# Fitting an antibody to an IclR helix-turn-helix domain

A leucine sits at the end of a short strand, just before the chain turns through glycine, aspartate and glycine. It is the hydrophobic landmark of our site on an IclR helix-turn-helix domain-containing protein from Actinomadura. The binder is an antibody Fv. Nothing here is measured: structures and binding effects alike are computational predictions.

Target: MASEKQSMVRSLQRGLQLMNAVGEQGPVHAKQLARHTGVPLATVYHLLRTLLHDRYVVRLGDGSYVLGPALHAAHGGSTRYAVAAMDAKRCEI

Starting design: VH: EVQLVESGGGLVQPDGSLRLSCAVSGYSISDGPPVNWIRQAPGKGLEWVASVNKDDEKFYNPSVKGRITISRDDSKNTFYLQMNSLRAEDTAVYYCARPGGKSWYEGLGVWGQGTLVTVSS VL: DIQLTQSPSSLSASVGDRVTITCRASQSLLYRGKNFLNWYQQKPGKAPKLLIYAASSLQSGVPSRFSGSGSGTDFTLTISSLQPEDFATYYCQQNLLLPLTFGQGTKVEIK

Predicted structure:
């Protein structure tokens, strides 16, 4: 029987899993992400590279990760879903 | 008292190698804030080179990627900067620096005295 | 990467003058109610010295004639009454995101 695992793109699923974990636990370091998601640390770093490139996460000055502005832009700036990476007050008009 | 002391600078030939040290006293680096290497070419401004955080995650300026490696030895309470394939533009005073307080957002409040690296032409 | 642009690149002023230096960031430095913009003083042959952190917080041991202001992308360092010992180069620096970045510096010369 075909499992749902075979019908999904594993790297995308893991990327979304990481982004959810960053949103729930951020600011968070890569080792913490690996521990919380069960994704191997080396894979976490590879996926973070893509998420950083497209600004879905950003890296703070201490090396931890938080959600980036691309998620806000993807929602068209909706205040209901907006978590402004740099300034939450922008959502209050 | 927290102190950072750089050493290992000197004169080196082009394409040569050098290892800088940043000896730390006053706290254990295993629990400390990120340590940064900052350089300053003669008569020029400040440039961030590399950093390493408590989880041994390492970050580099694109201009030095592939030639420079930051590392740490917690048993010696020391950070290192391994510099390879050195070029004239790497001539600078190299500082190690960290945030001054418990919070990483407080700016670089603790600096070493710097160590001079000169790459002869 | 976050670029920081200082203005002016250099200035000359007399003892007692009010001096202002500006720093503009290519993107907002405001995160969770804090501005991740720092100011340093550097004298020839010495390491930089932190003056101001979080845009407006005075570092311990720094004279009160130094102050910082601004938010988001535009920041100002003010020396309310310039003293002879304030001859130095001043740098702004952001520590919100890696890579850490510095402004190009502002050299303050005493007339």
């Amino acid at each position: 029987m075909a499992s749902e695992k075979q019908s999904m793109v594993r790297s995308l699923q893991r990327g979304l899993q990481l982004m959810n974990a960053v949103g729930e636990q951020g600011p968070v370091h890569a080792k913490q992400l690996a521990r919380h998601t069960g994704v191997p640390l080396a894979t976490v770093y590879h996926l973070l590279r893509t998420l950083l490139h497209d600004r879905y996460v950003v890296r703070l000055g201490d090396g931890s990760y938080v959600l980036g502005p691309a998620l806000h832009a993807a929602h068209g700036g909706s205040t209901r879903y907006a978590v402004a990476a740099m300034d939450a007050k922008r959502c209050e008009i | 008292e927290v102190q950072l002391v750089e050493s290992g600078g000197g004169l080196v030939q082009p394409d040569g190698s050098l290892r800088l040290s940043c000896a730390v006293s006053g706290y254990s680096i295993s629990d400390g804030p990120p340590v940064n290497w900052i350089r300053q070419a003669p008569g020029k401004g400040l440039e961030w080179v590399a950093s390493v955080n408590k989880d041994d995650e390492k970050f580099y300026n694109p201009s030095v990627k592939g030639r420079i490696t930051i590392s740490r030895d917690d048993s010696k309470n020391t950070f290192y900067l391994q510099m390879n394939s050195l070029r004239a533009e790497d001539t600078a005073v190299y500082y190690c620096a960290r945030p001054g307080g418990k919070s990483w957002y407080e700016g670089l409040g603790v600096w070493g005295q710097g160590t001079l690296v000169t790459v002869s032409s | 990467d976050i670029q920081l642009t200082q203005s002016p690149s250099s200035l000359s002023a007399s003892v007692g003058d009010r001096v202002t230096i500006t720093c503009r960031a290519s993107q907002s430095l405001l995160y969770r109610g804090k501005n991740f913009l720092n100011w340093y003083q550097q004298k020839p042959g010495k390491a930089p010295k932190l003056l101001i952190y979080a845009a407006s917080s005075l570092q311990s041991g720094v004279p009160s004639r130094f102050s910082g202001s601004g938010s988001g992308t535009d920041f100002t360092l003010t020396i309310s009454s310039l003293q002879p010992e304030d001859f130095a180069t001043y740098y702004c620096q952001q520590n919100l995101l890696l890579p850490l970045t510095f402004g190009q510096g502002t050299k303050v010369e005493i007339k």

Numbering runs sequentially along each chain, and binder residues are labelled heavy or light. Each variant is built from, and compared with, the current lead, initially the starting design.

## Around the target's strand and turn

Tighter or looser binding after heavy P34K + F59K?

Result: Much looser, the prediction says. Heavy F59 in CDR-H2 rests against target R59 and G63, while heavy P34 in CDR-H1 has no stable contact. The variant cannot be placed reliably on the target. Putting a positive charge beside an arginine may be costly, though neither mutation is tested alone.

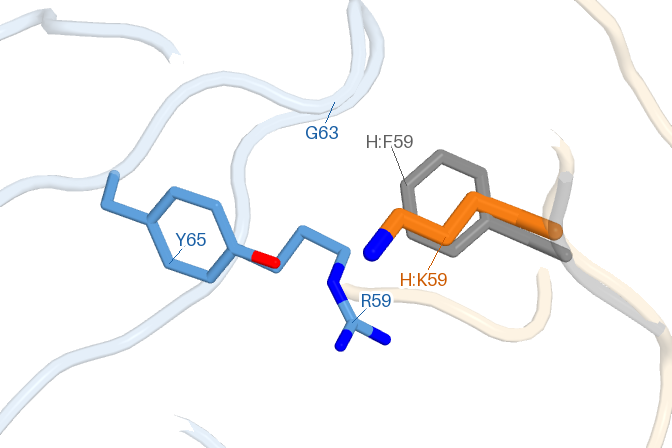
Heavy F59K beside target R59, G63 and Y65, with the old side chain gray, the new one orange and target residues blue. Throughout, dashed lines are the polar contacts of just the one model drawn; the text follows the consensus of the predictions, so the two can differ.

Does heavy P34I + E57V with light S28N + L30H hurt binding?

Result: Yes, predicted binding suffers badly. Heavy E57 lies against target Y45, and both light positions graze target M86. Valine has neither glutamate's reach nor its charge, but with no dependable model of the new complex, the cause stays open.

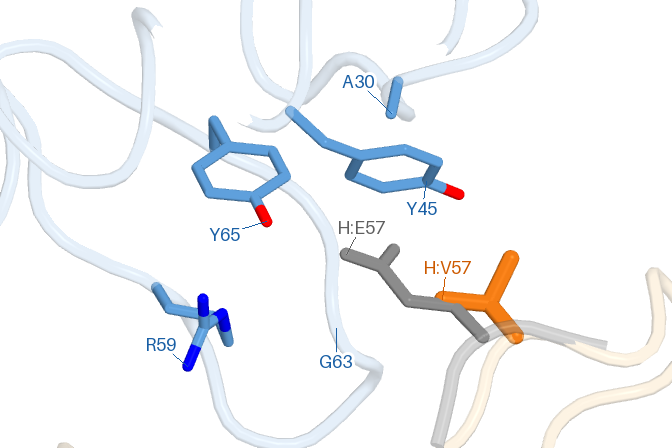
Heavy E57V with target Y45, R59 and Y65.

True or false: light L30I + Y31G + L96F + L98W strengthens binding.

Result: False; modelled binding gets far weaker. In CDR-L3, light L96 and L98 form backbone-to-backbone hydrogen bonds with target G61 and R59, respectively. No convincing arrangement emerges for the variant. Bulky rings might disturb that pairing, while glycine removes the light Y31 ring from target L60 and M86.

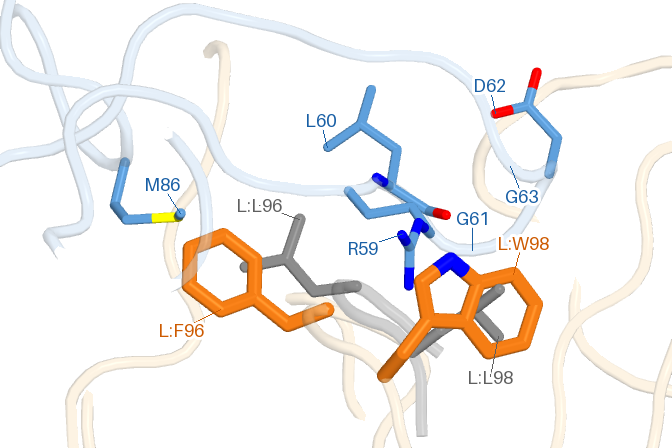
Light L96F + L98W with target R59, L60, G61 and M86.

Tighter or looser binding after light Y31D + N95M?

Result: Far looser, by computation. Light N95 only brushes target G61, whereas light Y31 in CDR-L1 covers hydrophobic side chains. Aspartate is plausibly a poor partner for target L60, although the variant's own contacts are uncertain.

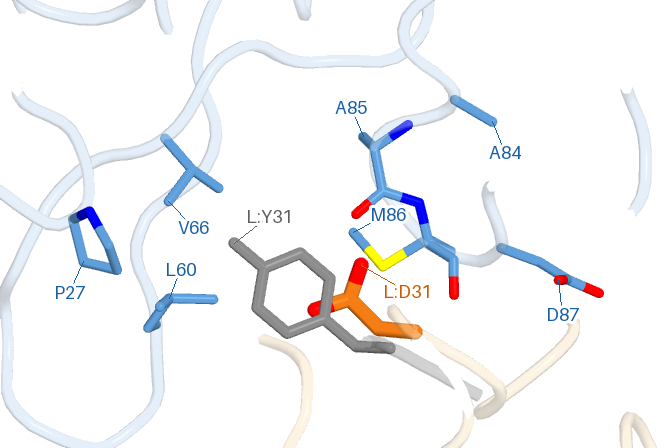
Light Y31D with target P27, L60 and M86.

Does heavy E57R + F59Y with light L30V + Y31F hurt binding?

Result: Yes, a large loss is predicted. The aromatic swaps are conservative, but heavy E57R reverses the charge beside target Y45. That makes it a suspect, with no trustworthy structure to confirm it.

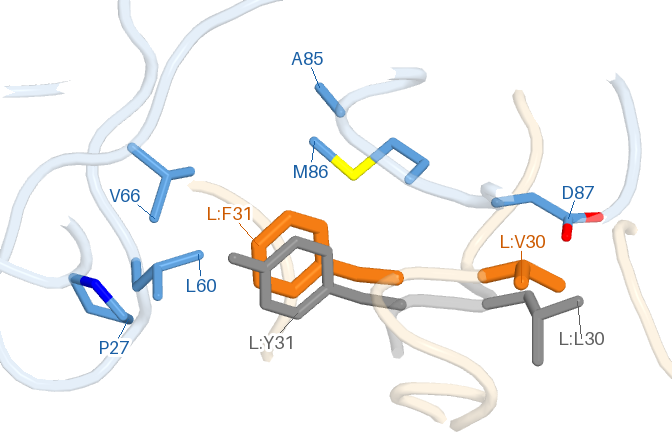
Light L30V + Y31F with target P27, L60 and M86.

True or false: heavy P34R + V35L + N53F + W104F strengthens binding.

Result: False; computed binding falls sharply. Heavy W104 in CDR-H3 spans target L60, G61 and D62, and heavy N53 skims target H29 and D62. Larger residues at heavy 34 and 53 could crowd the turn, but the variant's position is too uncertain to tell.

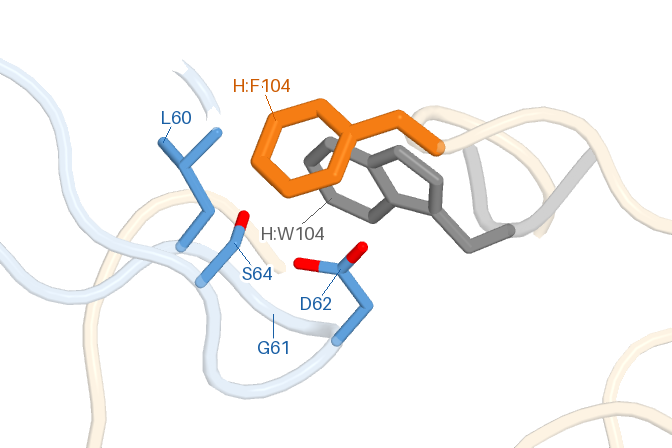
Heavy W104F with target L60, G61 and D62.

Tighter or looser binding after heavy F59L with light L30F + Y31G + L98Y?

Result: Much looser in the model, with no well-defined complex. Rings that meet target R59 and L60 disappear from heavy 59 and light 31, while light 98 grows beside the paired backbones. Any of these could spoil the fit.

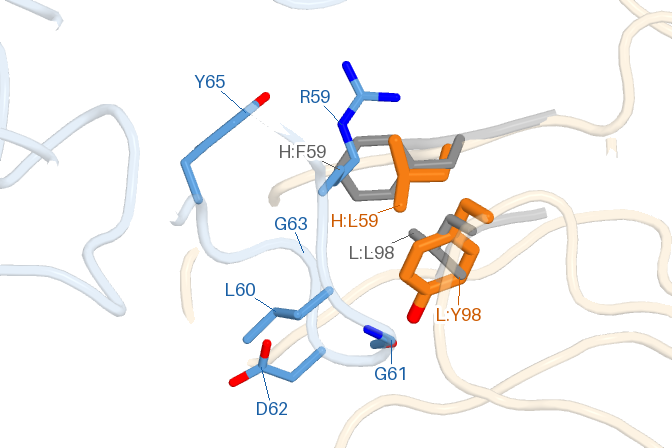
Light L98Y and heavy F59L with target R59, G61 and G63.

## Heavy loops facing target H29, K31 and D62

Does heavy P34I + N53D hurt binding?

Result: No, it is predicted to help, and this variant becomes the current lead. Heavy I34 now nestles against target D62, while heavy D53 still only skims target H29 and D62. Elsewhere, heavy E57 gains contact with target Y65, and heavy W104 loses target G61. Isoleucine's reach may contribute, but it also appears in an earlier, much poorer variant, so its company matters.

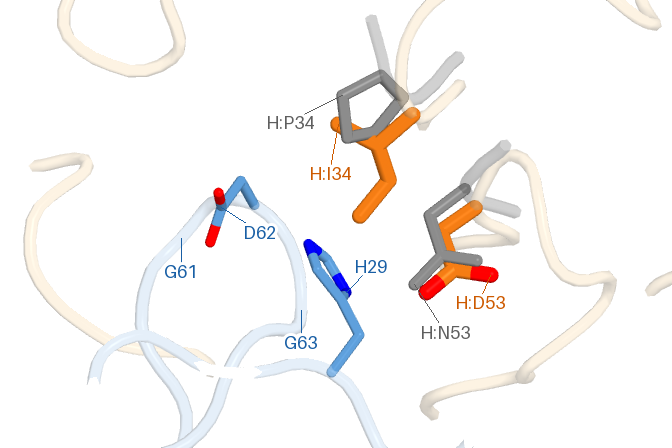
Heavy P34I + N53D with target H29 and D62.

True or false: heavy D55T with light L30I strengthens binding.

Result: True, predicted binding improves, and both mutations carry forward. Heavy D55 simply leans on target K31; threonine meets target H29 and hydrogen-bonds to that lysine through its own backbone. Heavy W104 also regains target G61. Light 30 has no lasting contact before or after, so the threonine is the likelier contributor.

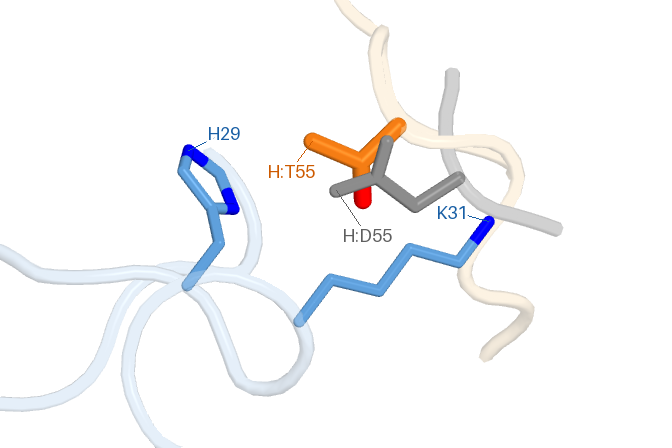
Heavy D55T with target H29 and K31.

## The hydrophobic patch at target V58 and L60

Tighter or looser binding after heavy E57L with light I30E + Y31E + L97F?

Result: Far looser, as modelled. In the current lead, heavy E57 hydrogen-bonds to target Y65, which leucine's side chain cannot do. Light Y31 covers target L60, and light L97 sits against target V58 and L60. Added charge and bulk may suit this patch poorly, though the new contacts are unresolved.

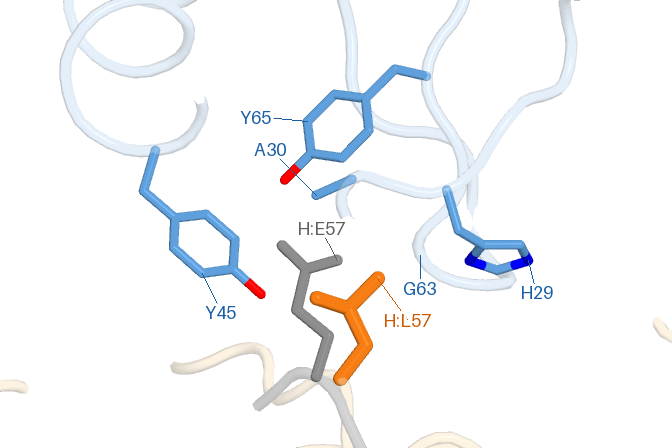
Heavy E57L with target Y45 and Y65.

Does light R32K + L97R hurt binding?

Result: Yes, the predicted damage is large. Light R32 rests on target P27 and hydrogen-bonds to the backbone of target G26, a geometry lysine may not reproduce. Light L97R brings charge to the hydrophobic patch. Either could explain why no reliable binding arrangement appears.

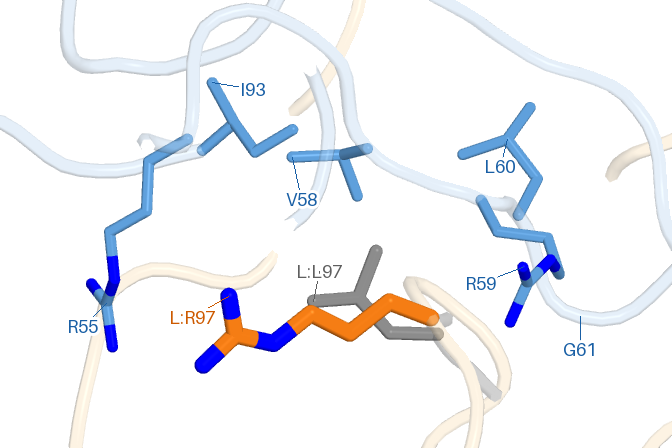
Light L97R with target R55, V58 and L60.

True or false: heavy F59L + W104F with light I30L + L98D strengthens binding.

Result: False; binding is expected to be far weaker. Heavy F59 and light L98 both press against target R59. Aspartate might look like a natural partner for arginine, but this one may be better served by nonpolar packing. The variant's structure is too doubtful to settle that.

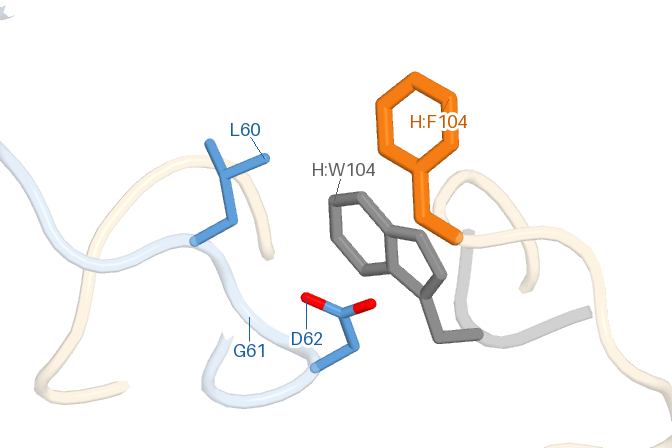
Heavy W104F with target L60, G61 and D62.

## From the turn to the target's helices

Tighter or looser binding after heavy I34Q with light I30L?

Result: Looser, according to the prediction. Glutamine only grazes the turn where isoleucine sits against target D62, and light 30 still has no firm contact. The binder shifts, losing the hydrogen bonds from heavy D53 to target H29 and heavy E57 to target Y65, along with heavy T55's packing against target H29. Heavy I34 may therefore help position the neighboring loop.

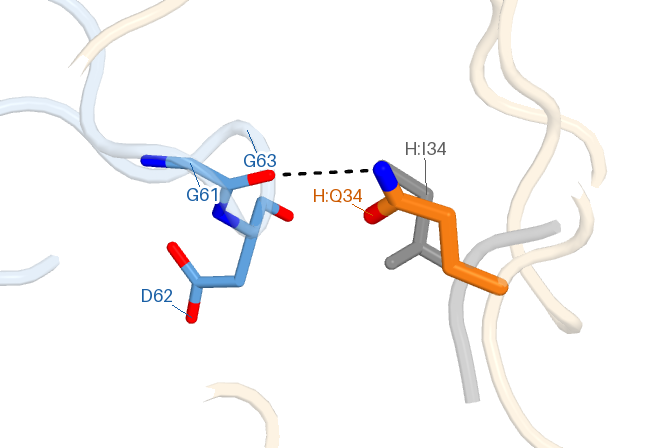
Heavy I34Q with target G61, D62 and G63.

Does heavy W104F with light S57N hurt binding?

Result: No, predicted binding is essentially unchanged, and the current lead stays. Phenylalanine keeps target L60 and D62 while giving up target G61, suggesting that a smaller ring suffices. Light 57 in CDR-L2 has no stable contact either way.

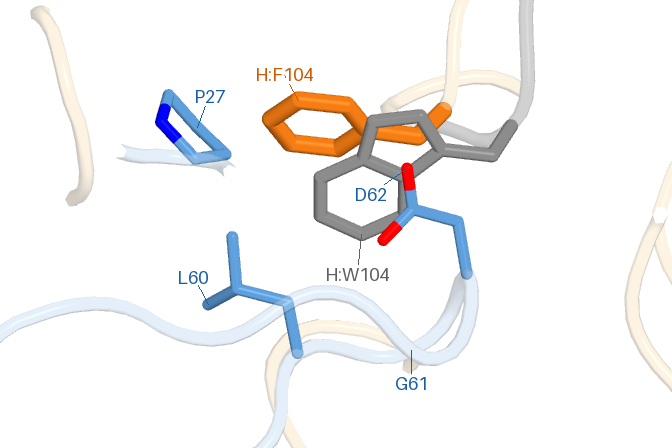
Heavy W104F with target P27, L60, G61 and D62.

True or false: heavy S28K + E57D + K58A + W104F strengthens binding.

Result: True, computed binding improves, and all four mutations enter the current lead. Heavy D57 gives up target Y65 but forms a salt bridge with target K31 and adds a hydrogen bond to target Y45. Heavy 28 and 58 make no steady contacts, heavy F104 behaves as before, and heavy D53 loses its hydrogen bond to target H29. The shorter acid probably places its charge better, though it is not tested alone.

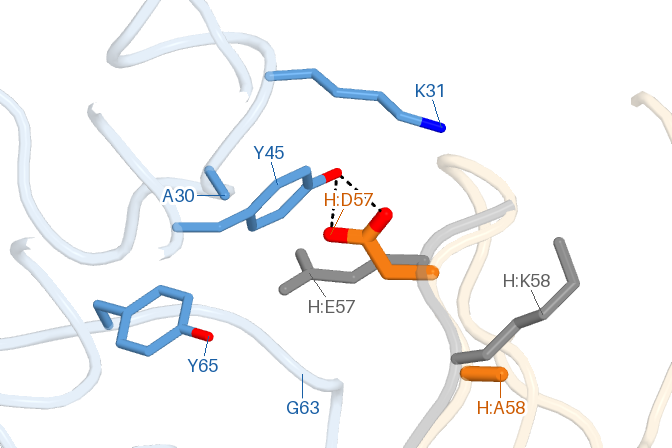
Heavy E57D + K58A with target K31, Y45 and Y65.

## The rim of the heavy loops

Tighter or looser binding after heavy D56G + G109A?

Result: Neither, really, in the prediction, so neither mutation is kept. Heavy 56 only brushes target K31 as either residue, and heavy 109 never engages the target consistently.

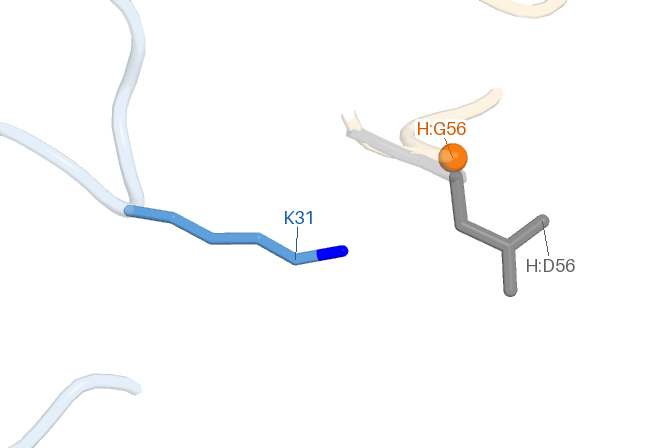
Heavy D56G with target K31.

Does heavy G32S + E106R hurt binding?

Result: No, modelled binding is about the same, and the current lead stands. Neither position holds a target contact before or after, which may be why even a charge reversal is tolerated.

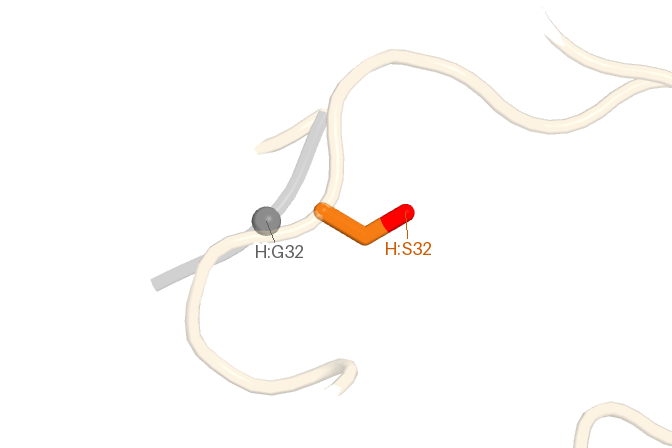
Heavy G32S, with no target residue near enough to draw.

## The whole interface

The best design carries heavy S28K + P34I + N53D + D55T + E57D + K58A + W104F and light L30I. It is predicted to bind far better than the start, with moderate confidence in the modelled interface.

Final design: VH: EVQLVESGGGLVQPDGSLRLSCAVSGYKISDGPIVNWIRQAPGKGLEWVASVDKTDDAFYNPSVKGRITISRDDSKNTFYLQMNSLRAEDTAVYYCARPGGKSFYEGLGVWGQGTLVTVSS VL: DIQLTQSPSSLSASVGDRVTITCRASQSLIYRGKNFLNWYQQKPGKAPKLLIYAASSLQSGVPSRFSGSGSGTDFTLTISSLQPEDFATYYCQQNLLLPLTFGQGTKVEIK

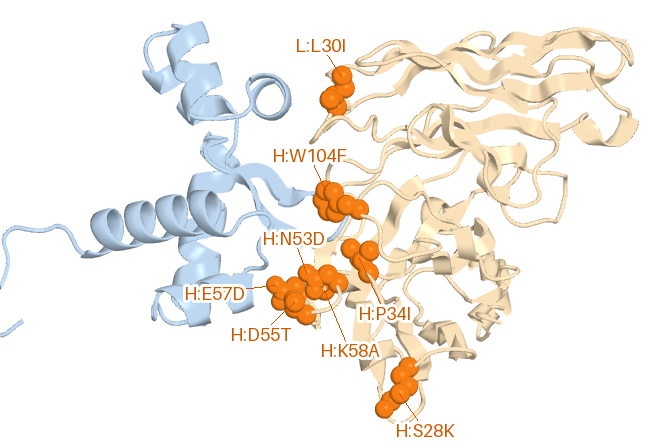
The final complex, with the target pale blue, the binder pale orange and side chains that differ from the start as orange spheres.

The predictions favor hydrophobic cover for the target's strand: light Y31, light L97 and an aromatic at heavy 104 around target L60, with heavy F59 and light L98 against target R59. Light L96 and L98 supply backbone hydrogen bonds, and light R32 meets target P27.

Beside that core, they favor a branched hydrophobic residue at heavy 34 against target D62, a small polar threonine at heavy 55 beside target H29, and a short acid at heavy 57 reaching target K31 and Y45.

They argue against charge at light 31, 97 or 98, bulky rings in CDR-L3, and losing the ring at heavy 59 or light 31 or the acid at heavy 57. These warnings all come from combined mutations, so treat each as a likely risk rather than a firm rule.